# Mutating an antibody against the acetolactate synthase small subunit

The target was the small subunit of bacterial acetolactate synthase, possibly just one domain of it. The site combined two helices, one rich in glutamate, with a neighbouring strand that offered backbone hydrogen bonds and some nonpolar surface.

Target sequence: MLQLNKLVDVIHAKDHSTDDAITRELALFKVGCSVEERTEVLQITEVFRGKTVDISEATITIEATGTTEKMDALESLLSKFDLKEMVRTGKVVMARGNEPT

The starting antibody Fv: VH: QVQLVQSGGEVKKPGASVKVSCKASGYTFKLNVISWVRQAPGQGLEWMGWIDPKDGATKYAQKVQGRVSMTIDTHTSTANMELRSLRSDDTAVYYCAKGNRGGPGGGFHIYLDVWGQGTTVTVSS VL: DVVMTQSPLSLPVTLGQPASISCRSSQSLVDSDGYTFLSWFQQRPGQSPRRLIYKASYRSSGVPDRFSGSGSGTDFTLKISRVEAEDVGVYYCMQGLQDPLTFGGGTKVEIK

Co-folded model of the target and the binder:
Amino acid sequence: MLQLNKLVDVIHAKDHSTDDAITRELALFKVGCSVEERTEVLQITEVFRGKTVDISEATITIEATGTTEKMDALESLLSKFDLKEMVRTGKVVMARGNEPT
Amino acid sequence: QVQLVQSGGEVKKPGASVKVSCKASGYTFKLNVISWVRQAPGQGLEWMGWIDPKDGATKYAQKVQGRVSMTIDTHTSTANMELRSLRSDDTAVYYCAKGNRGGPGGGFHIYLDVWGQGTTVTVSS
Amino acid sequence: DVVMTQSPLSLPVTLGQPASISCRSSQSLVDSDGYTFLSWFQQRPGQSPRRLIYKASYRSSGVPDRFSGSGSGTDFTLKISRVEAEDVGVYYCMQGLQDPLTFGGGTKVEIK
């Protein structure tokens, strides 16, 4: 838990500091997991403020949003399980404040 | 449903080459490595190497190093294994198997979960 | 290379009785996160291998609960609580922690 929280803190700092623009990406991850792994997958989802959008006997499907770096980190953590499918939108960008995009 | 479907069996002469294909479906191809494992008649399982579809990185078992090439076609979700300079002791069933990545640090901690049906390669004069 | 040693090589069993297969590795299979990279496979006659157990004790989806794995470090056991006719085949352990991936020599399970 402490290592996971530290990683999430670094990701959140990058979300706020790297560009003059707002960037976001949406991802869906379909994770194959045993009964023994289910709790860890759900904990990772919660730490990344993602949503469980589907559960089956052998899979959990997670929706997450944030920067590309956040999605990369989530992908890396979920790769410790049977990451069956992943769909990512890629970066969408909008200028901050009154600046036109 | 994850599925690995391999090309058909082949008979080759010593010194020839063989190419075995492995088409993946039911998962996002780049997310998992493909390992190749062979089994000589009446024998156990022998790992030959893996390829990572994400970047094409490979690792080959020392016994086949220099004679094997593993490649990826991302458009068709197909892994290929070519074994050159065939010998009679290369007679075996060749399997592809899907393995999830594990662990940080560049090494792969691998669990071979789904296997292809196998491709029989017979090397005889 | 990590050497994987299975025993017994042949295991005649009676239907409905328990069976136990041992696997030992020449070095620890535990990674820095505490996961044990030991898998068990079943190969029925004429078929490709099927994974039963991974991470030493986690049962793969669709594998009956009569199969269980235990052990840690270097000593591992696969148990079948009540053997059925469909359990005939060769069982292999495998370590996936280090390249090259290595397998045990196999244990042939037969109904006596």

Residues are numbered sequentially along each chain, without an antibody numbering scheme. All structures and effects on binding came from computational prediction, and none was measured.

## Heavy-chain N32Q and D55N

Heavy-chain Asn32 only grazed target Asp82 and Leu83, while Asp55 in CDR-H2 had no lasting contact. The pair of mutations was predicted to stabilize the complex and was carried forward.

Gln32 hydrogen-bonded to the backbone of target Leu83, whereas Asn55 stayed unengaged. Glutamine's extra methylene probably supplied the reach, although neither mutation was tested alone.

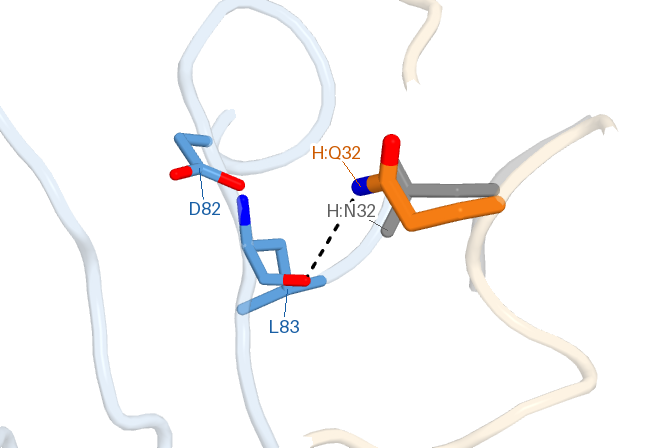
Heavy-chain N32Q beside target Asp82 and Leu83, with the old side chain gray, the new one orange and target residues blue. Only one of the repeated predictions is pictured each time, with dashes for its possible hydrogen bonds; the description keeps to bonds found in a majority of the models.

## Heavy-chain T28Y and L31R, light-chain Y54Q and K55R

Heavy-chain Thr28 hydrogen-bonded to the target backbone at Lys84 and Met86, and Leu31 lay against target Leu83, Glu85 and Met86. Light-chain Tyr54 hydrogen-bonded to target Ser34 and Glu37, while Lys55 formed a salt bridge with that glutamate.

Replacing all four was predicted to destabilize the complex severely, and the mutant was dropped. It had no reliable binding pose, perhaps because strand and helix contacts were disturbed together.

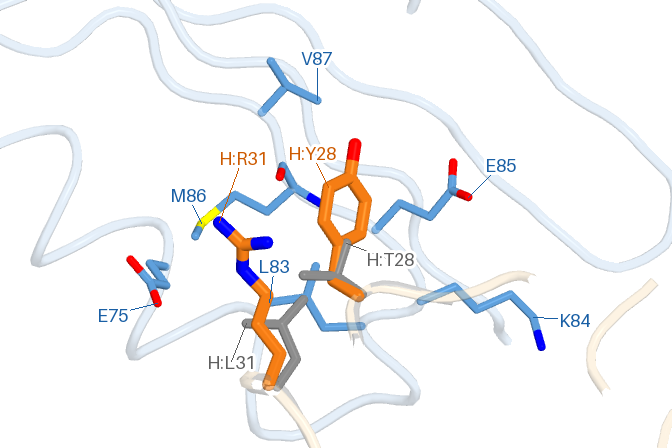
Heavy-chain L31R and T28Y, laid onto the earlier pose near target Leu83 to Val87.

## Heavy-chain N100P and light-chain S61M

Heavy-chain Asn100 brushed target Ser79, and light-chain Ser61 just reached target Ala58. The prediction was a more stable complex, making this the best design so far.

Pro100 rested on target Phe81, and Met61 on target Glu57 and Ala58. Heavy-chain Pro104 also gained contact with target Leu77. Trading marginal polar contacts for nonpolar packing plausibly helped, but the credit could not be divided.

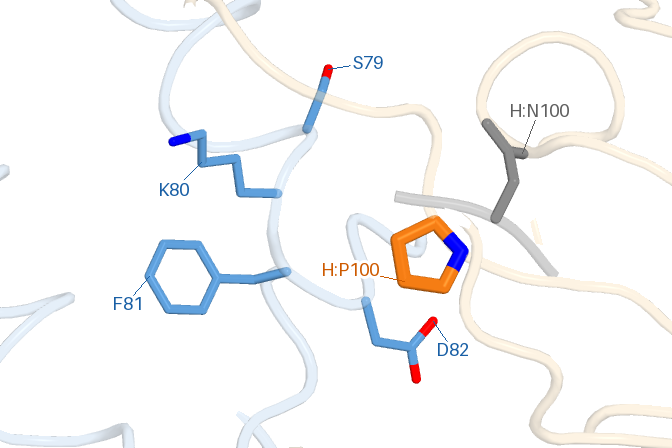
Heavy-chain N100P with target Ser79, Lys80, Phe81 and Asp82.

## Heavy-chain G102N and light-chain A56G

Heavy-chain Gly102 skimmed target Ser79, while light-chain Ala56 had no steady partner. Predicted stability was essentially unchanged, so neither mutation was kept.

Asn102 leaned on target Lys80, but heavy-chain Pro104 lost target Leu77. These changes may have cancelled out, or both may have mattered little.

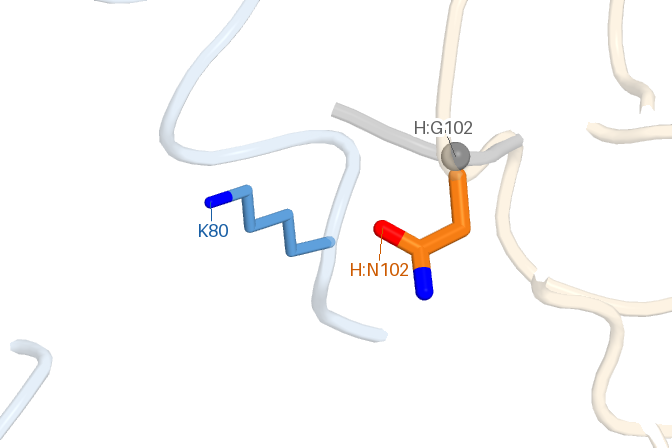
Heavy-chain G102N beside target Lys80.

## Heavy-chain P100T, G103F and D113F, light-chain S57P

In CDR-H3, Pro100 sat on target Phe81, Gly103 grazed target Ser76 and Lys80, and Asp113 lay near the like-charged target Asp82. Light-chain Ser57 brushed target Glu36. This mutant was predicted to be far less stable in complex and was discarded.

Thr100 now met target Lys80, Phe113 covered target Phe81 and Asp82, and Phe103 and Pro57 found no partner. Light-chain Tyr35 gained a hydrogen bond to target Lys80, and light-chain Lys55 a salt bridge to target Glu40. However, heavy-chain Gln32 lost a hydrogen bond to target Asp82, and light-chain Asp33 a salt bridge to target Lys80. The rearrangement apparently cost more than it returned.

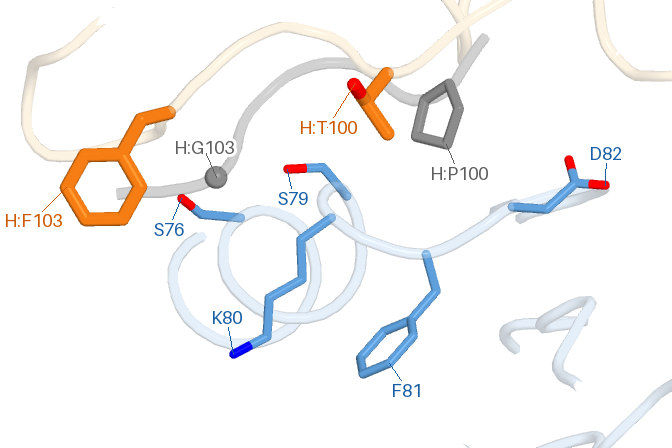
Heavy-chain P100T and G103F with target Ser76 and Ser79 to Asp82.

## Heavy-chain P100E and light-chain R59F

Heavy-chain Pro100 contacted target Phe81, and light-chain Arg59 lightly touched target Ser34 and Glu36. A large predicted destabilization ruled out the pair.

No dependable pose emerged. Glutamate may have been a poor neighbour for the target's aromatic Phe81 and acidic Asp82, though R59F could also have contributed.

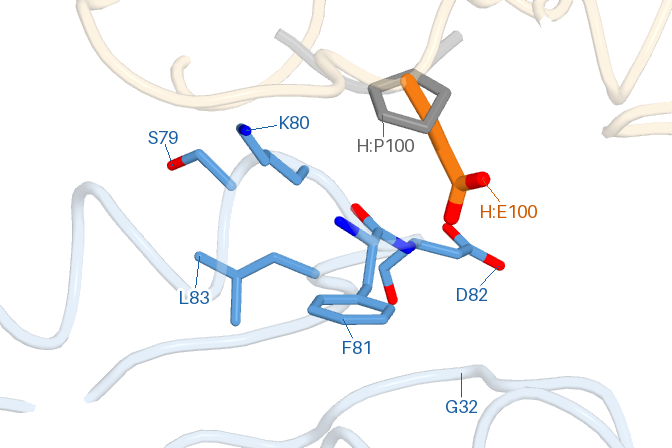
Heavy-chain P100E, laid onto the earlier pose near target Ser79 to Leu83.

## Heavy-chain Y27F and R101H, light-chain Y35W and S57R

Heavy-chain Tyr27 lay against target Lys84, and Arg101 grazed target Ser79. Light-chain Tyr35 hydrogen-bonded to target Glu40 and packed against it and Lys80, while Ser57 skimmed target Glu36. Together, the mutations were predicted to destabilize the complex sharply and were set aside.

The antibody could not be placed with confidence. Tryptophan's bulk and missing hydroxyl offered one possible explanation among several.

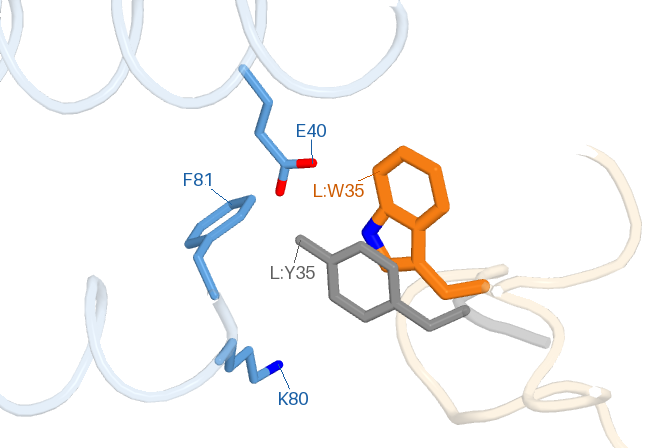
Light-chain Y35W, laid onto the earlier pose near target Glu40, Lys80 and Phe81.

## Heavy-chain P104I and light-chain R59I

Heavy-chain Pro104 rested on target Ser76 and Leu77, and light-chain Arg59 brushed target Ser34 and Glu36. The complex was predicted to be about as stable as before, and the best design so far stood.

Ile104 retained only the Ser76 contact, while Ile59 made the same faint contacts as arginine. Neither original side chain appeared essential.

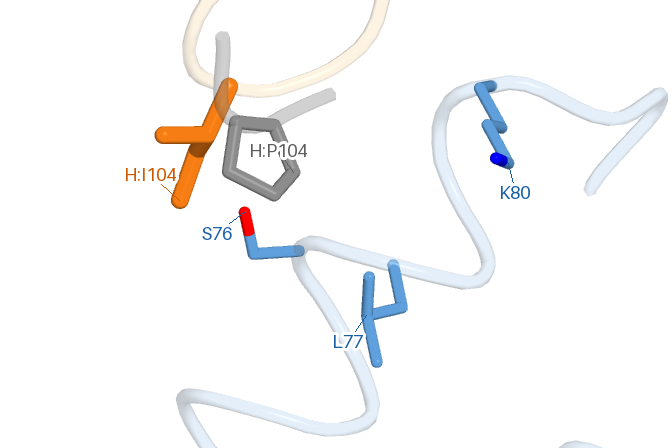
Heavy-chain P104I with target Ser76, Leu77 and Lys80.

## Heavy-chain L31I and P104D

Heavy-chain Leu31 nestled against target Leu83, Glu85 and Met86, and Pro104 against target Ser76 and Leu77. These mutations were predicted to destabilize the complex greatly and were not retained.

Ile31 kept the same partners, while Asp104 merely grazed target Lys80. The contacts did not explain so large a drop. Isoleucine's branching near the backbone or the added negative charge might have been responsible.

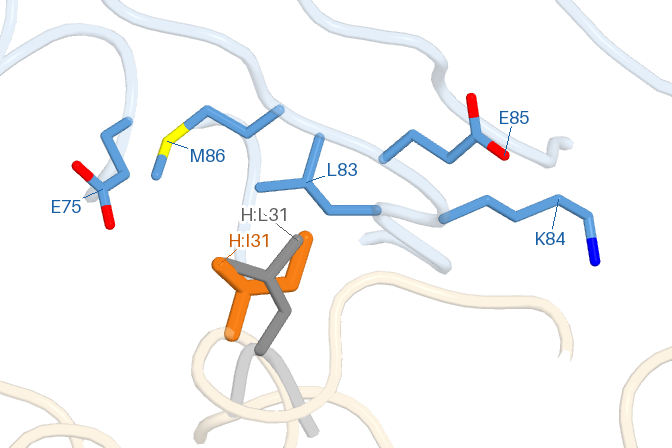
Heavy-chain L31I with target Glu75 and Leu83 to Met86.

## Heavy-chain V33L and P104G, light-chain Y35K and F37L

Heavy-chain Val33 and light-chain Phe37 had no lasting target contacts. Heavy-chain Pro104 touched target Ser76 and Leu77, and light-chain Tyr35 hydrogen-bonded to target Glu40 while lying against it and Lys80. Predicted to stabilize the complex, all four mutations entered the best design so far.

Lys35 formed a salt bridge with target Glu40, and the other three new residues made no steady contact. A positive charge facing the acidic helix was a likely benefit, though indirect effects on loop shape could not be excluded.

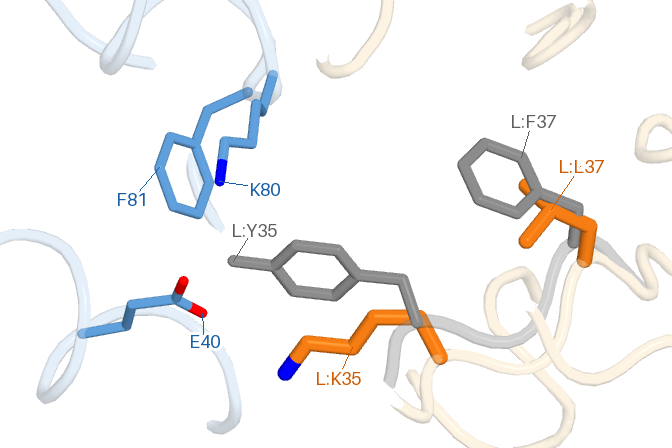
Light-chain Y35K and F37L with target Glu40, Lys80 and Phe81.

## Heavy-chain L31V and D113T

Heavy-chain Leu31 covered target Leu83, Glu85 and Met86, while Asp113 sat close to target Asp82. Predicted stability fell steeply, and the mutant was rejected.

There was no trustworthy pose to inspect. Any relief of charge repulsion may have been outweighed by valine's shorter reach, or Asp113 may have supported the base of CDR-H3.

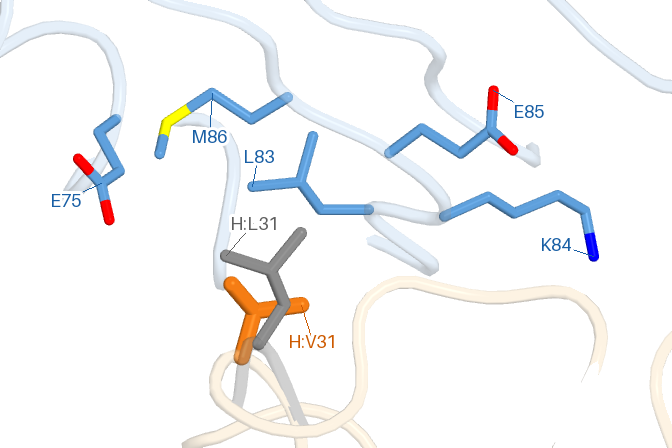
Heavy-chain L31V, laid onto the earlier pose near target Glu75 and Leu83 to Met86.

## Light-chain D33L and Y58P

Light-chain Asp33 now only brushed target Lys80, while Tyr58 lay across target Glu36 and Glu37. The double mutation was predicted to destabilize the complex heavily and went no further.

Its pose was uncertain. Proline removed a broad aromatic surface and could have distorted CDR-L2, although losing the aspartate might also have mattered.

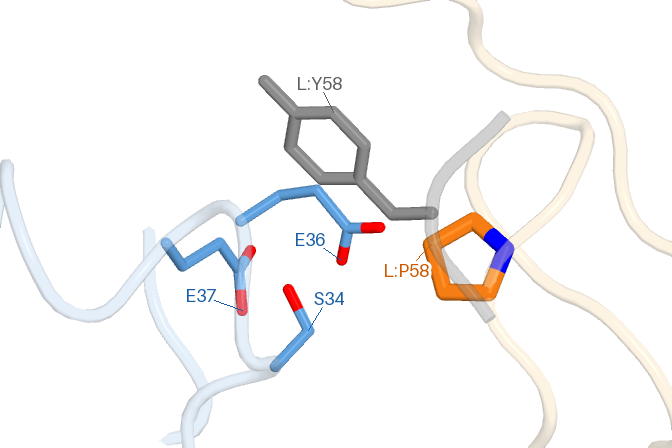
Light-chain Y58P with target Ser34, Glu36 and Glu37.

## Heavy-chain G102L, light-chain Y54M, S57K and Y58Q

Heavy-chain Gly102 skimmed target Ser79 and Lys80. In the light chain, Tyr54 hydrogen-bonded to and packed against target Ser34 and Glu37, Ser57 grazed target Glu36, and Tyr58 covered both glutamates. A much less stable complex was predicted, leaving the best design so far unchanged.

No convincing pose was found. Removing both tyrosines probably stripped away much of the grip on the acidic helix.

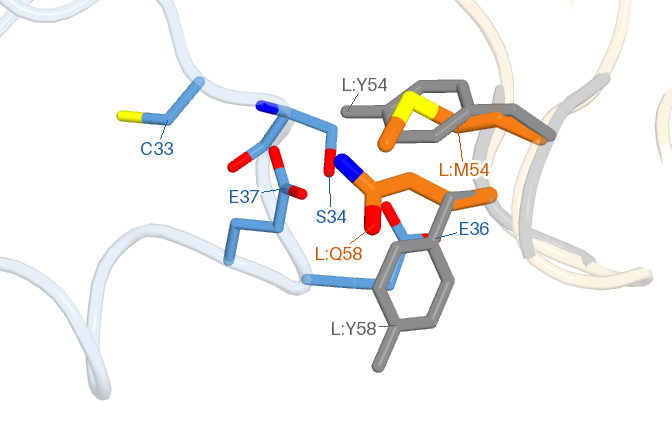
Light-chain Y54M and Y58Q, laid onto the earlier pose near target Cys33, Ser34, Glu36 and Glu37.

## Heavy-chain Y27Q, L31K and G103N, light-chain Y58Q

Heavy-chain Tyr27 and Leu31 together covered the target strand from Leu83 to Met86, and Gly103 just reached target Lys80. Light-chain Tyr58 rested on target Glu36 and Glu37. The set was predicted to destabilize the complex strongly and was dropped.

Without a reliable pose, the cause could only be inferred: three packing residues had become flexible and polar at once.

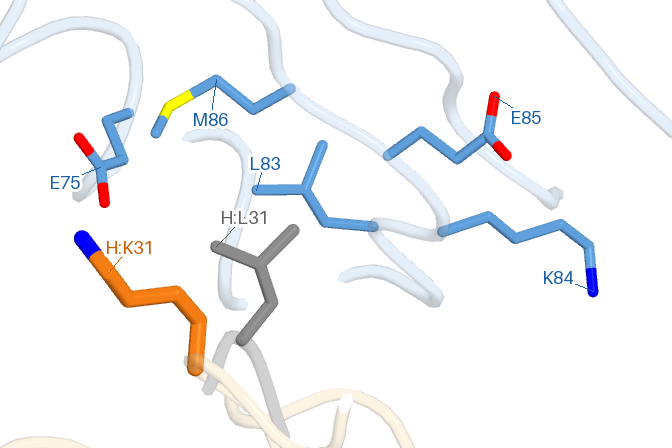
Heavy-chain L31K, laid onto the earlier pose near target Glu75 and Leu83 to Met86.

## Heavy-chain Y27E, T28N and L31G, light-chain Y58R

Heavy-chain Tyr27 leaned on target Lys84, Thr28 paired with that residue's backbone, and Leu31 contacted its neighbours. Light-chain Tyr58 lay on target Glu36 and Glu37. Here the predicted destabilization was again large, and nothing was kept.

The binding geometry remained unresolved. Glu27 and Arg58 offered charges opposite to nearby target residues, but these seemingly could not make up for lost packing.

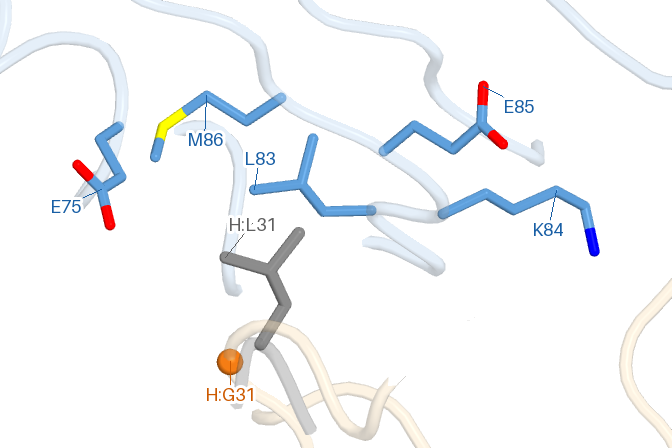
Heavy-chain L31G, laid onto the earlier pose near target Glu75 and Leu83 to Met86.

## The final design

The overall best carried heavy-chain N32Q, V33L, D55N, N100P and P104G with light-chain Y35K, F37L and S61M. Its complex was predicted to be far more stable than the starting one, with moderate confidence in the interface.

Final sequence: VH: QVQLVQSGGEVKKPGASVKVSCKASGYTFKLQLISWVRQAPGQGLEWMGWIDPKNGATKYAQKVQGRVSMTIDTHTSTANMELRSLRSDDTAVYYCAKGPRGGGGGGFHIYLDVWGQGTTVTVSS VL: DVVMTQSPLSLPVTLGQPASISCRSSQSLVDSDGKTLLSWFQQRPGQSPRRLIYKASYRSMGVPDRFSGSGSGTDFTLKISRVEAEDVGVYYCMQGLQDPLTFGGGTKVEIK

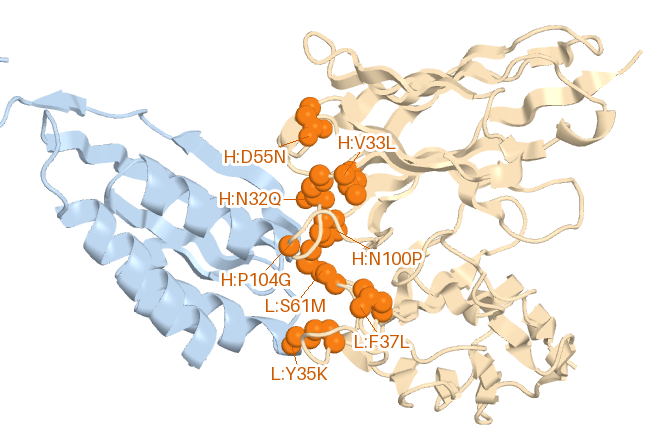
The final complex, with the target pale blue, the antibody pale orange and side chains that differ from the start as orange spheres.

## What this target wants from a binder

Along the target strand, the predictions favored heavy-chain packing and hydrogen bonds: aromatic Tyr27 on Lys84, Thr28 paired with the backbone, Leu31 against Leu83, Glu85 and Met86, and Gln32 reaching Asp82 and Leu83. Nearby, compact heavy-chain Pro100 met target Phe81, while heavy-chain Lys54 and Lys98 paired with target Glu75 and Asp82.

At the acidic helix, they favored light-chain lysines at 35 and 55 facing target Glu40 and Glu37, supported by tyrosines at 54 and 58. Light-chain Met61 added nonpolar contact with target Ala58.

The predictions argued against replacing heavy-chain Leu31, even conservatively, removing those light-chain tyrosines, or adding acidic residues at heavy-chain 100 or 104. Every mutant with such a change fared far worse, though each also carried other mutations.